# Antibody mutations against a Chryseobacterium protein

The target is the muconolactone isomerase domain-containing protein from Chryseobacterium.

Target sequence: MIKMKTVIANVINDLAKIPNLDELMPKEMARATELVEQGTLKHLFIKDDHMGAVLVLANVNAEEAKKVMESFPMFPHFQEIIYTETEQSF

Starting antibody Fv, with its heavy (HC) and light (LC) chains each numbered sequentially: VH: QVQLVQSGAEVKKPGSSVKVSCKASGYTFSESAIHWVRQAPGQGLEWMGIIILFLDMTYYNQRFKGRVTITADESTSTAYMELSSLRSEDTAVYYCARVDTDNPARVYWGQGTLVTVSS VL: DIVMTQTPLSLSVTPGQPASISCRSSQSDLDSDGDTQLHWYLQKPGQSPQLLIYKVSDRVSGVPDRFSGSGSGTDFTLKISRVEAEDVGVYYCMQKEQIPDTFGQGTKLEIK

Computed backbone of the complex, before any changes:
Amino acid sequence: MIKMKTVIANVINDLAKIPNLDELMPKEMARATELVEQGTLKHLFIKDDHMGAVLVLANVNAEEAKKVMESFPMFPHFQEIIYTETEQSF
Amino acid sequence: QVQLVQSGAEVKKPGSSVKVSCKASGYTFSESAIHWVRQAPGQGLEWMGIIILFLDMTYYNQRFKGRVTITADESTSTAYMELSSLRSEDTAVYYCARVDTDNPARVYWGQGTLVTVSS
Amino acid sequence: DIVMTQTPLSLSVTPGQPASISCRSSQSDLDSDGDTQLHWYLQKPGQSPQLLIYKVSDRVSGVPDRFSGSGSGTDFTLKISRVEAEDVGVYYCMQKEQIPDTFGQGTKLEIK
């Protein structure tokens, strides 16, 4: 039995508090693009208050999802990441 | 099989705009990202930008910010790149390209579209 | 922007002889995990570019094993152990670690 695992990563992040944002943003965008092109990043929702994002990560378990999030250049500045393990129902 | 077919060659005057199309087939268009790359005659490759369709996001090379617009039409599986305020140095072959999400080491390229800007 | 500098810009090689192309980045584009998005493309005359080497050293399916890539940090190399007539074209290195993606100037390979 193989179930497709997904993990929802809810990131709390305030871009205004990142001192080197101009340096990090091009690298962040490139990493996000890489994850999209690998099929790992399936959805990205920008929060209405602009204090972070919600990412849907496909084909990963909880440990792998943490490593994916840790690979973002902005990871040291994320205030909090809430992970929710899910199983795609349809 | 995956295929990217671009619109035909164009001759444009300085100050005008050009819109190049890239029609995709053989995969789910809405689940992909399309890069645009250009190549001036006798010169190297230059990345222009990307559209990520299912995220409704675009990123541009800042060299083209304000002049380039990348869009897509999911109903026709077609991506577009529009370059405005054309100059003679914009004469180039313009390519679209897509990375295969099942095998990221595989990249599909359109055939290229020659845009000539002359007075 | 990361500037990619290739040397040489032109090579003329006797069939069956080796060739080596260097690519240097203006910034270290490695993360600490070693998964560097440094790629090599070949553009044959009159054709669109085609990917040869993915992530420094991973040969794309169908690419002959006479092609190999190596390097780390800022210095990367594409080697062809025995050049054949079908290898003619322009070789580009390219980085995808930082937007915008950037290419080297290209190295034209010819058979003499």

Every structure and every change in binding described here is a prediction, not a measurement.

## The heavy-chain loops and CDR-L3

Problem: With the starting design as our reference, does HC M57R weaken predicted binding?

Solution: Yes, greatly. HC M57 sits in CDR-H2 without a lasting target contact, yet with arginine there the antibody cannot be placed reliably on the target. The added charge may be unwelcome, but the contacts do not explain the loss. We keep methionine.

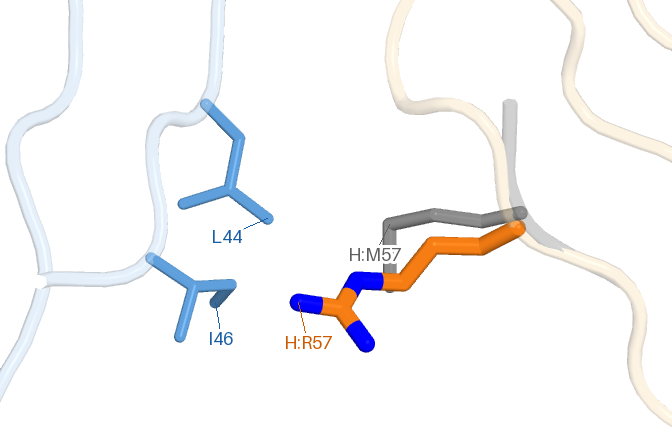
HC M57R overlaid on the reference pose near target L44 and I46, with the old side chain gray, the new one orange and target residues blue. These views use one predicted model apiece and draw its polar contacts as dashes; some don't hold up in repeat predictions, and the text doesn't count them.

Problem: In which direction do HC L55Y and HC V99Y push predicted binding?

Solution: Downward. HC L55 in CDR-H2 rests against target L44, and HC V99 in CDR-H3 against target E37. With the tyrosines, the antibody shifts: HC Y55 meets target M25, M29 and I46, while HC Y99 meets target D22. The rings may be too bulky for the original fit, though we cannot blame either alone. Neither is kept.

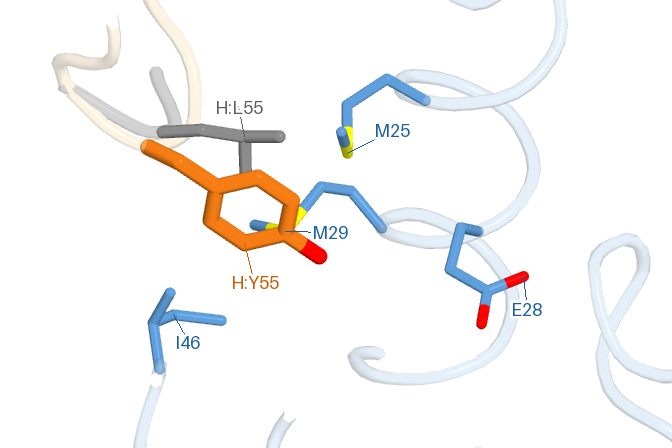
HC L55Y with target M25, E28, M29 and I46, the reference overlaid on the new pose.

Problem: How would you summarise the effect of HC V99I with HC T101S?

Solution: Predicted binding is about unaltered. Both original CDR-H3 residues lean on target E37. In a shifted pose, HC I99 grazes target D22 and HC S101 hydrogen-bonds to target N20. HC I52 also settles against target D22, and HC D100 against target E23, which brings two negative charges together. Gains and losses seem to cancel, and the reference stands.

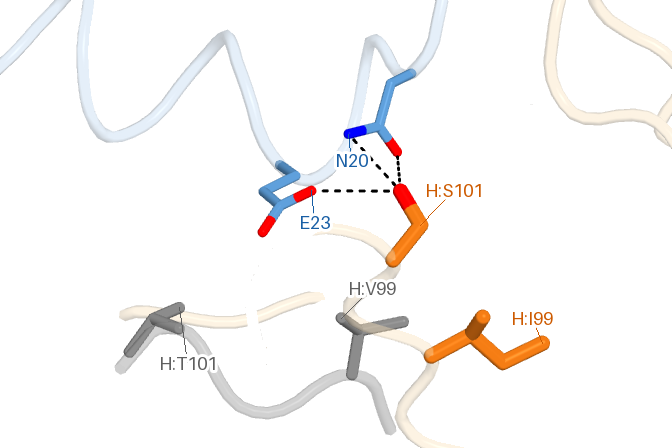
HC T101S and HC V99I with target N20 and E23, the reference overlaid on the new pose.

Problem: Do HC V99E and LC I99H leave predicted binding better or worse than the reference?

Solution: Far worse. In the reference, HC V99 touches target E37, while LC I99 in CDR-L3 lies against target M29 and A30 and shares a backbone-to-backbone hydrogen bond with target P26. The new design has no dependable pose. Glutamate might repel target E37, and histidine might suit the nonpolar patch poorly. We drop both.

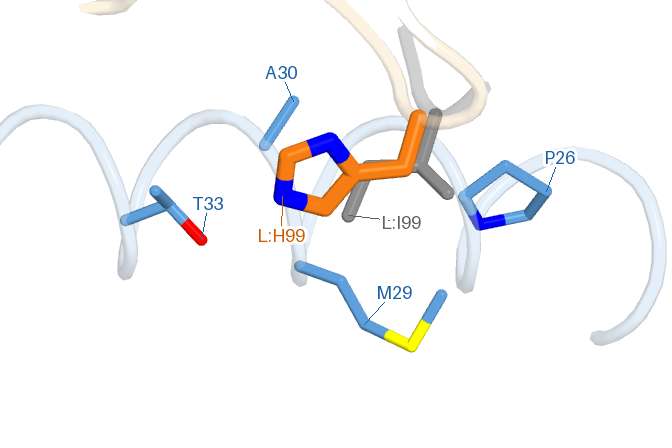
LC I99H overlaid on the reference pose beside target P26, M29, A30 and T33.

Problem: Does combining HC A33R with LC Q98L weaken predicted binding?

Solution: Yes, severely. HC A33 in CDR-H1 just reaches target E37, and LC Q98 rests on target K27. An arginine near a glutamate sounds attractive, but it may not fit in an alanine's space. With no trustworthy pose and two mutations, the cause stays open. The reference is unchanged.

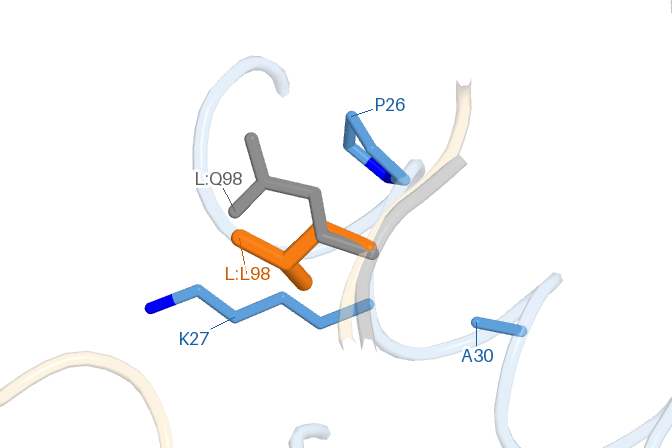
LC Q98L overlaid on the reference pose beside target P26, K27 and A30.

## CDR-H2 and the edge of CDR-L1

Problem: Which way do HC I52L and LC D33A move predicted binding?

Solution: Upward. HC I52 only brushes target T33, whereas leucine, branching farther from the backbone, nestles against target V36 as the pose shifts. In CDR-L1, LC D33 has no regular partner, and alanine lightly touches target S71. Closer nonpolar packing could help, as could shedding a negative charge near a helix bearing glutamates. We cannot separate the two, and both enter the reference.

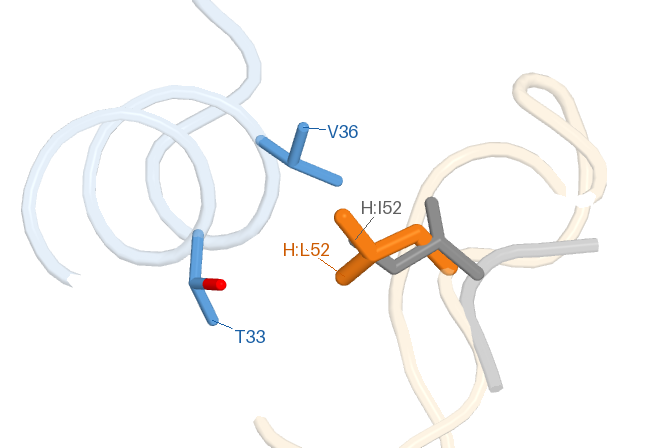
HC I52L with target T33 and V36.

Problem: What, in brief, is the consequence of HC F54Q?

Solution: Enhanced predicted binding. The CDR-H2 phenylalanine lies across target V36, L41, K42 and H43. Glutamine keeps only the contact with target K42, a strand residue, but adds a hydrogen bond to its backbone. Satisfying that polar group appears to be worth more than the ring's broad coverage, and HC L55 also picks up target L41. HC Q54 joins the reference.

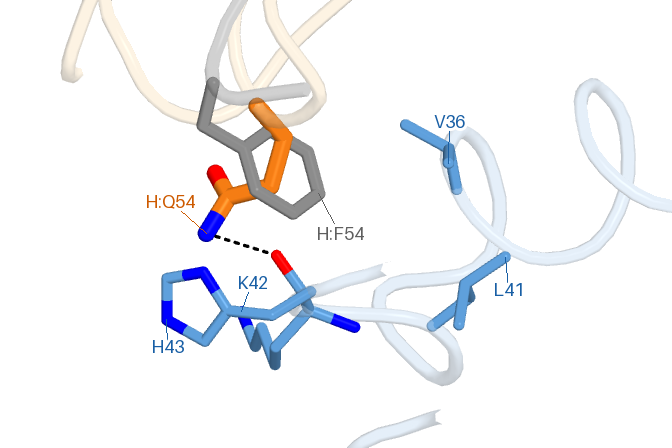
HC F54Q with target V36, L41, K42 and H43.

## The loops along the target's helices

Problem: Is predicted binding better or worse with HC T101Q?

Solution: Neither; it looks about equal. HC T101 rests against target E37, while glutamine finds no consistent partner. HC A33 now presses on that glutamate, which may compensate. The threonine's contact seems dispensable, but with nothing gained we leave it in place.

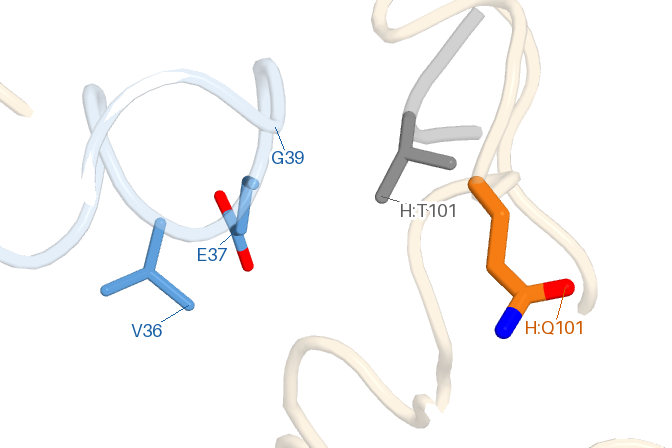
HC T101Q with target V36, E37 and G39.

Problem: Do LC Q37Y and LC Q98E weaken predicted binding?

Solution: No, it looks unaffected. LC Q37 in CDR-L1 both touches and hydrogen-bonds to target E34. Tyrosine keeps the touch but bonds to target R31 instead. LC E98 retains glutamine's contacts with target P26 and K27 and adds a salt bridge to the lysine, which also gains a hydrogen bond from LC Q27. These polar interactions may only repay the cost of displacing water. Neither mutation is kept.

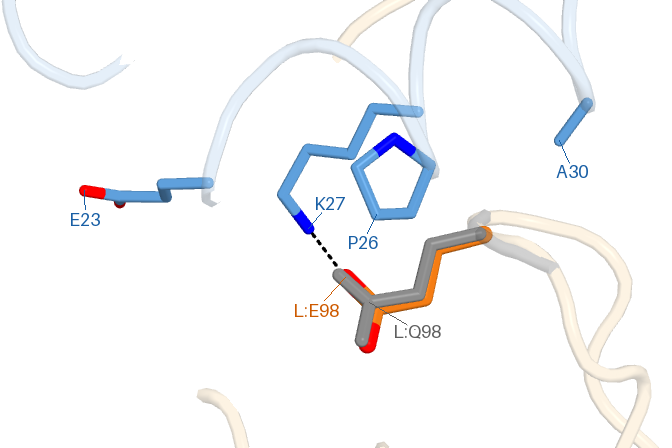
LC Q98E with target E23, P26, K27 and A30.

Problem: In which direction does HC V99I, on its own, push predicted binding?

Solution: Sharply downward. Valine sits against target E37, but the larger isoleucine hardly reaches it. Along CDR-H3, HC T101 loses target E37 and HC P104 loses target Q38. HC D102 now touches and hydrogen-bonds to that glutamine, but comes close to the like-charged target E34. One extra carbon apparently rearranges the loop. The same mutation was tolerated alongside HC T101S in the starting design, in a shifted pose, so context seems to matter. Valine stays.

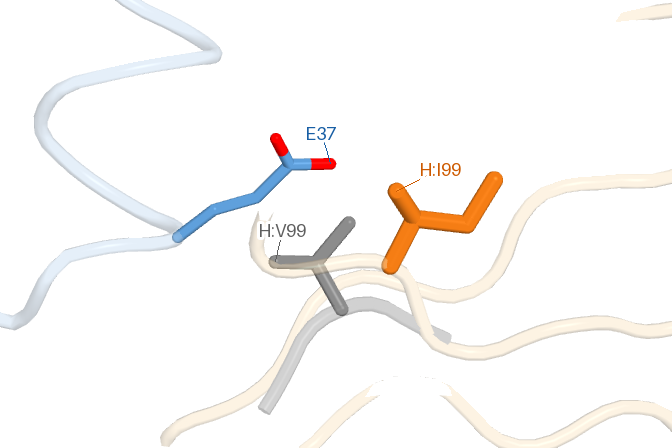
HC V99I with target E37.

Problem: How would you sum up the design carrying HC Y59G and HC V99A?

Solution: Much reduced predicted binding. HC Y59 in CDR-H2 lies against target M29, whereas glycine merely skims target A30, and HC A99 keeps little of valine's contact with target E37. The pose shifts, and HC M57 loses a contact it now has with target L44. HC A33 and HC I50 move onto target E37 and T33 respectively, seemingly too little to replace the lost packing. We discard both mutations.

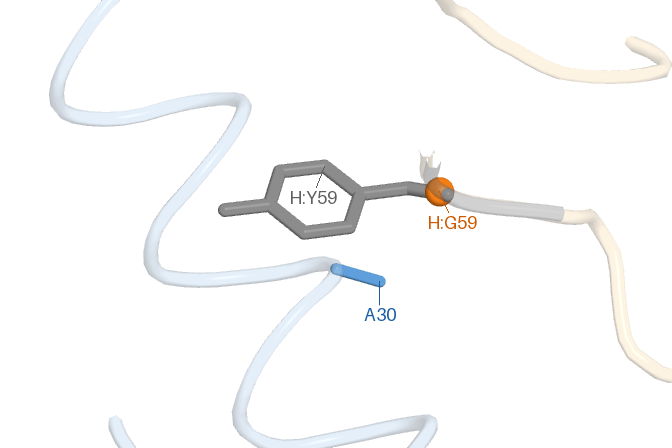
HC Y59G with target A30, the reference overlaid on the new pose.

Problem: Do LC A33S and LC Q37I make predicted binding better or worse?

Solution: Neither; it is about level. In the current reference LC A33 rests on target R31, while serine only brushes target S71. LC I37 stays against target E34 but cannot make glutamine's hydrogen bond. That bond has now disappeared twice without a net penalty, suggesting that it contributes little. The reference stands.

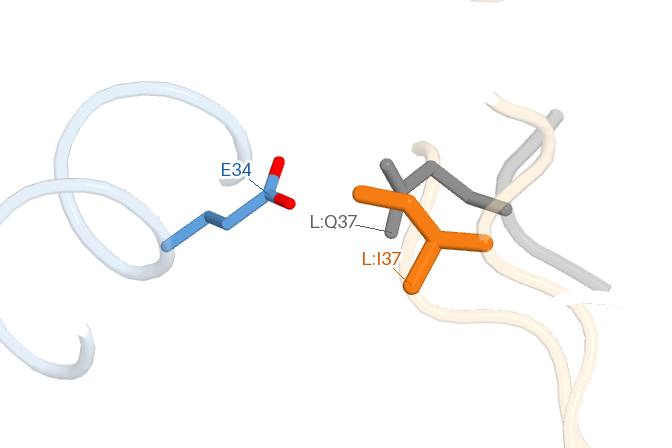
LC Q37I with target E34.

Problem: Does the pair LC S32N and LC E97L weaken predicted binding?

Solution: No, it strengthens it. In CDR-L1, the longer asparagine turns serine's glancing contact with target S71 into a firm one. In CDR-L3, LC E97 skims target K27 and A30, and leucine skims these and target P26. LC Q27 and LC Q98 both gain hydrogen bonds to target K27, although LC D31 approaches the like-charged target E34. Better packing and a resettled CDR-L3 may each contribute. Both mutations enter the reference.

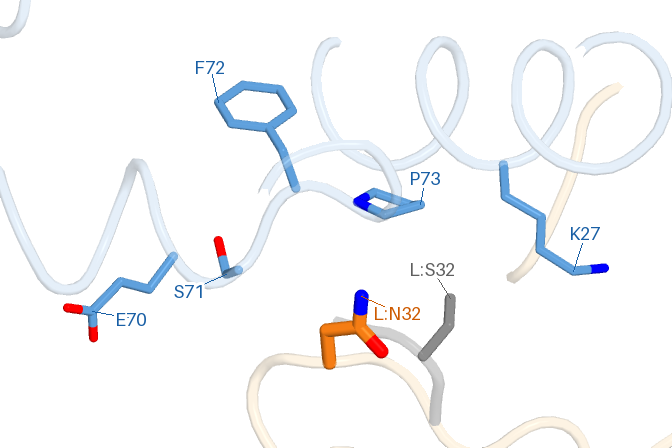
LC S32N with target K27, E70, S71, F72 and P73.

## CDR-H2 and the partners of target E34 and E37

Problem: Where do HC I50T and HC L55D send predicted binding?

Solution: Steeply downward. HC L55 is tucked against target V36, L41, H43 and L44, a largely nonpolar patch. In the new design the antibody docks differently, with aspartate only grazing target M25, P26 and M29. HC T50 also loses isoleucine's faint contacts with target T33 and E37. The cost of burying a charge in that patch is a plausible cause, though it is not tested alone. Neither mutation stays.

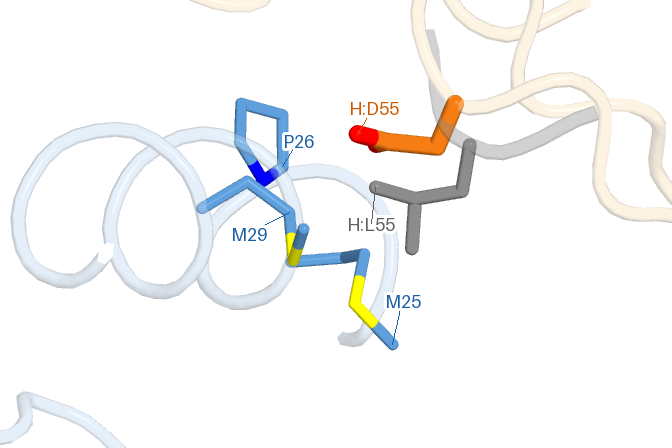
HC L55D with target M25, P26 and M29, the reference overlaid on the new pose.

Problem: Can you summarise what HC Y59Q and HC D100H do together?

Solution: They greatly reduce predicted binding. HC Y59 rests on target M29, but in a different pose glutamine meets target L15 and hydrogen-bonds to target H50. HC D100 has a faint contact with target E37, which histidine loses. Both designs that remove HC Y59 fare badly, hinting that its ring helps seat the antibody, although each carries a second mutation. We keep the reference.

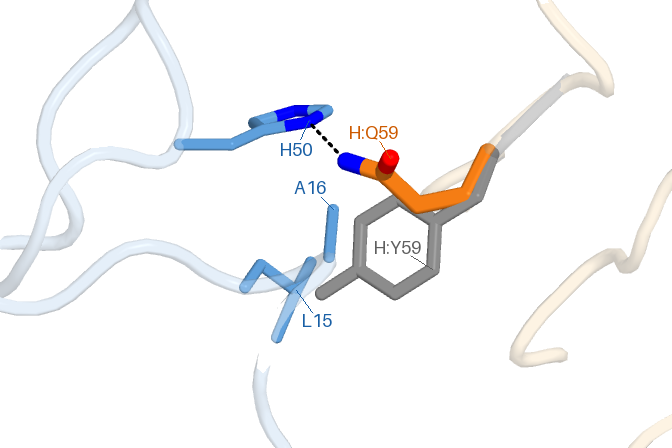
HC Y59Q with target L15, A16 and H50, the reference overlaid on the new pose.

Problem: Is a design with HC L55Y and LC Q37K expected to bind better or worse than the reference?

Solution: Worse. Tyrosine touches target V36 and K42 and hydrogen-bonds to the backbone of target L41 and K42, but gives up leucine's packing against target L41, H43 and L44. HC Q54 also stops resting on target K42. LC K37 replaces a hydrogen bond to target E34 with a salt bridge, yet sits near positive target R31, and LC K55 loses its own bridge to that glutamate. Despite added packing elsewhere, the new interactions seem largely to displace existing ones. Both mutations are dropped.

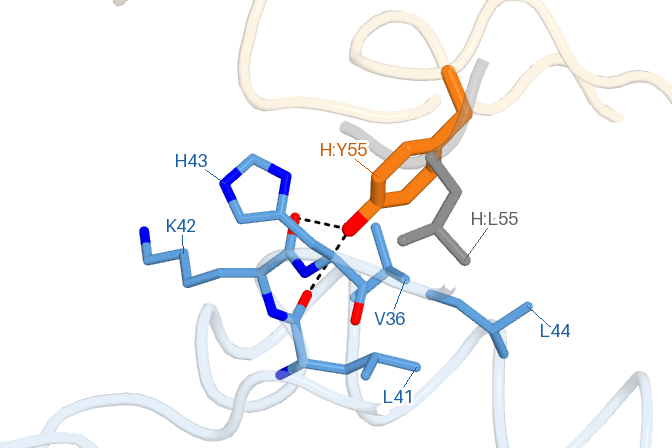
HC L55Y with target V36, L41, K42, H43 and L44.

Problem: Do HC E31S and HC H35F weaken predicted binding?

Solution: Yes, by a wide margin. In CDR-H1, HC E31 only brushes target K42, while HC H35 hydrogen-bonds to target E37, which a phenylalanine side chain cannot do. The pose shifts, leaving serine just touching target P26 and phenylalanine target D22. HC Q54 loses its hold on target K42, and HC L55 leaves target H43. The missing histidine bond is the likelier cause, but that is an inference. The reference stands.

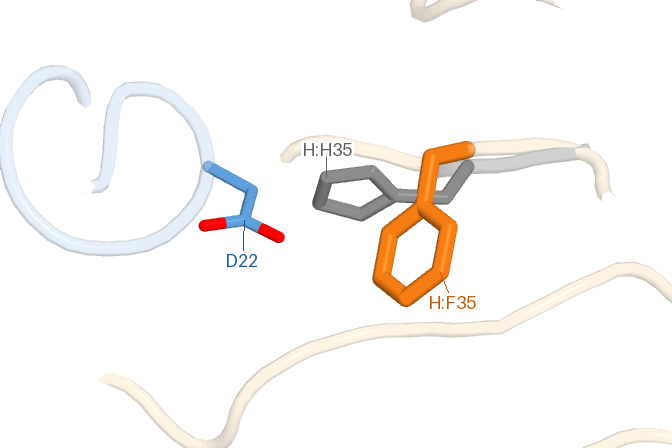
HC H35F with target D22, the reference overlaid on the new pose.

Problem: In which direction does LC K96I push predicted binding?

Solution: Far downward. This CDR-L3 lysine forms a salt bridge with target E37. Isoleucine lies against target E37 and Q38, with a backbone hydrogen bond to the latter, but offers no counter-charge. As the pose shifts, HC H35 touches target E37 without hydrogen-bonding to it, and HC Q54 lets go of target K42. New contacts from HC L55 and HC Y59 do not compensate. The salt bridge appears to anchor the wider interface, and lysine stays.

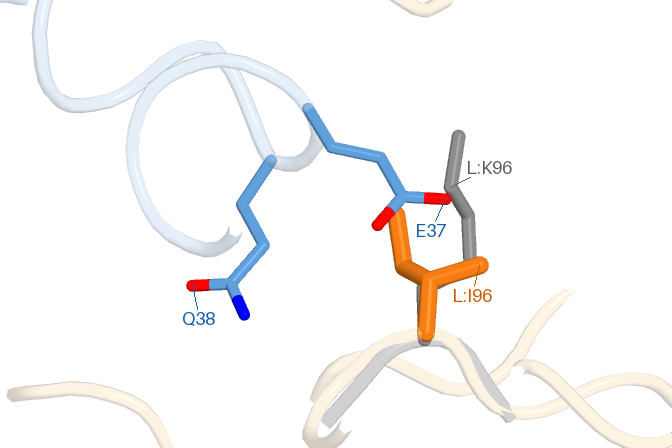
LC K96I with target E37 and Q38, the reference overlaid on the new pose.

## The interface as a whole

The highest-ranked design carries HC I52L, HC F54Q, LC S32N, LC D33A and LC E97L, and is predicted to bind far better than the starting design.

Its sequence: VH: QVQLVQSGAEVKKPGSSVKVSCKASGYTFSESAIHWVRQAPGQGLEWMGIILLQLDMTYYNQRFKGRVTITADESTSTAYMELSSLRSEDTAVYYCARVDTDNPARVYWGQGTLVTVSS VL: DIVMTQTPLSLSVTPGQPASISCRSSQSDLDNAGDTQLHWYLQKPGQSPQLLIYKVSDRVSGVPDRFSGSGSGTDFTLKISRVEAEDVGVYYCMQKLQIPDTFGQGTKLEIK

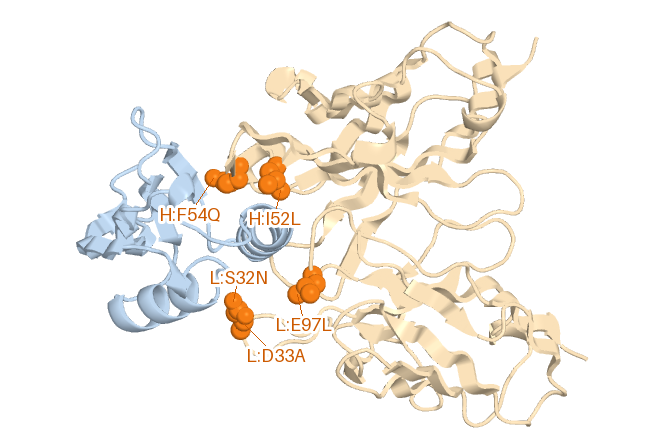
The whole final complex, with the target pale blue, the antibody pale orange and side chains that differ from the start as orange spheres.

What does this target want from a binder? Around target E37, the predictions favor a positive charge at LC K96, a hydrogen-bonding side chain at HC H35 and a compact nonpolar one at HC V99. Nearby, LC K55 supplies the counter-charge for target E34.

Where the target's helix meets its strand, they favor leucines at HC 52 and HC 55 against target V36 and its neighbours, with the amide of HC Q54 reaching the backbone of target K42. Target M29 is covered by the ring of HC Y59 and the aliphatic LC I99. At the light-chain rim, the favored design has LC N32 against target S71 and neutral residues in place of acids at LC 33 and LC 97, though each of these mutations came with a partner. HC 101 and LC 37 tolerate some uncharged substitutions.

The predictions disfavor designs that remove the polar partners of target E37, put a charge at HC 55 or HC 57, place tyrosine at HC 55 or strip the ring from HC 59. They usually disfavor changing HC V99 as well. Before valuing a new hydrogen bond or salt bridge, ask which existing contact it displaces.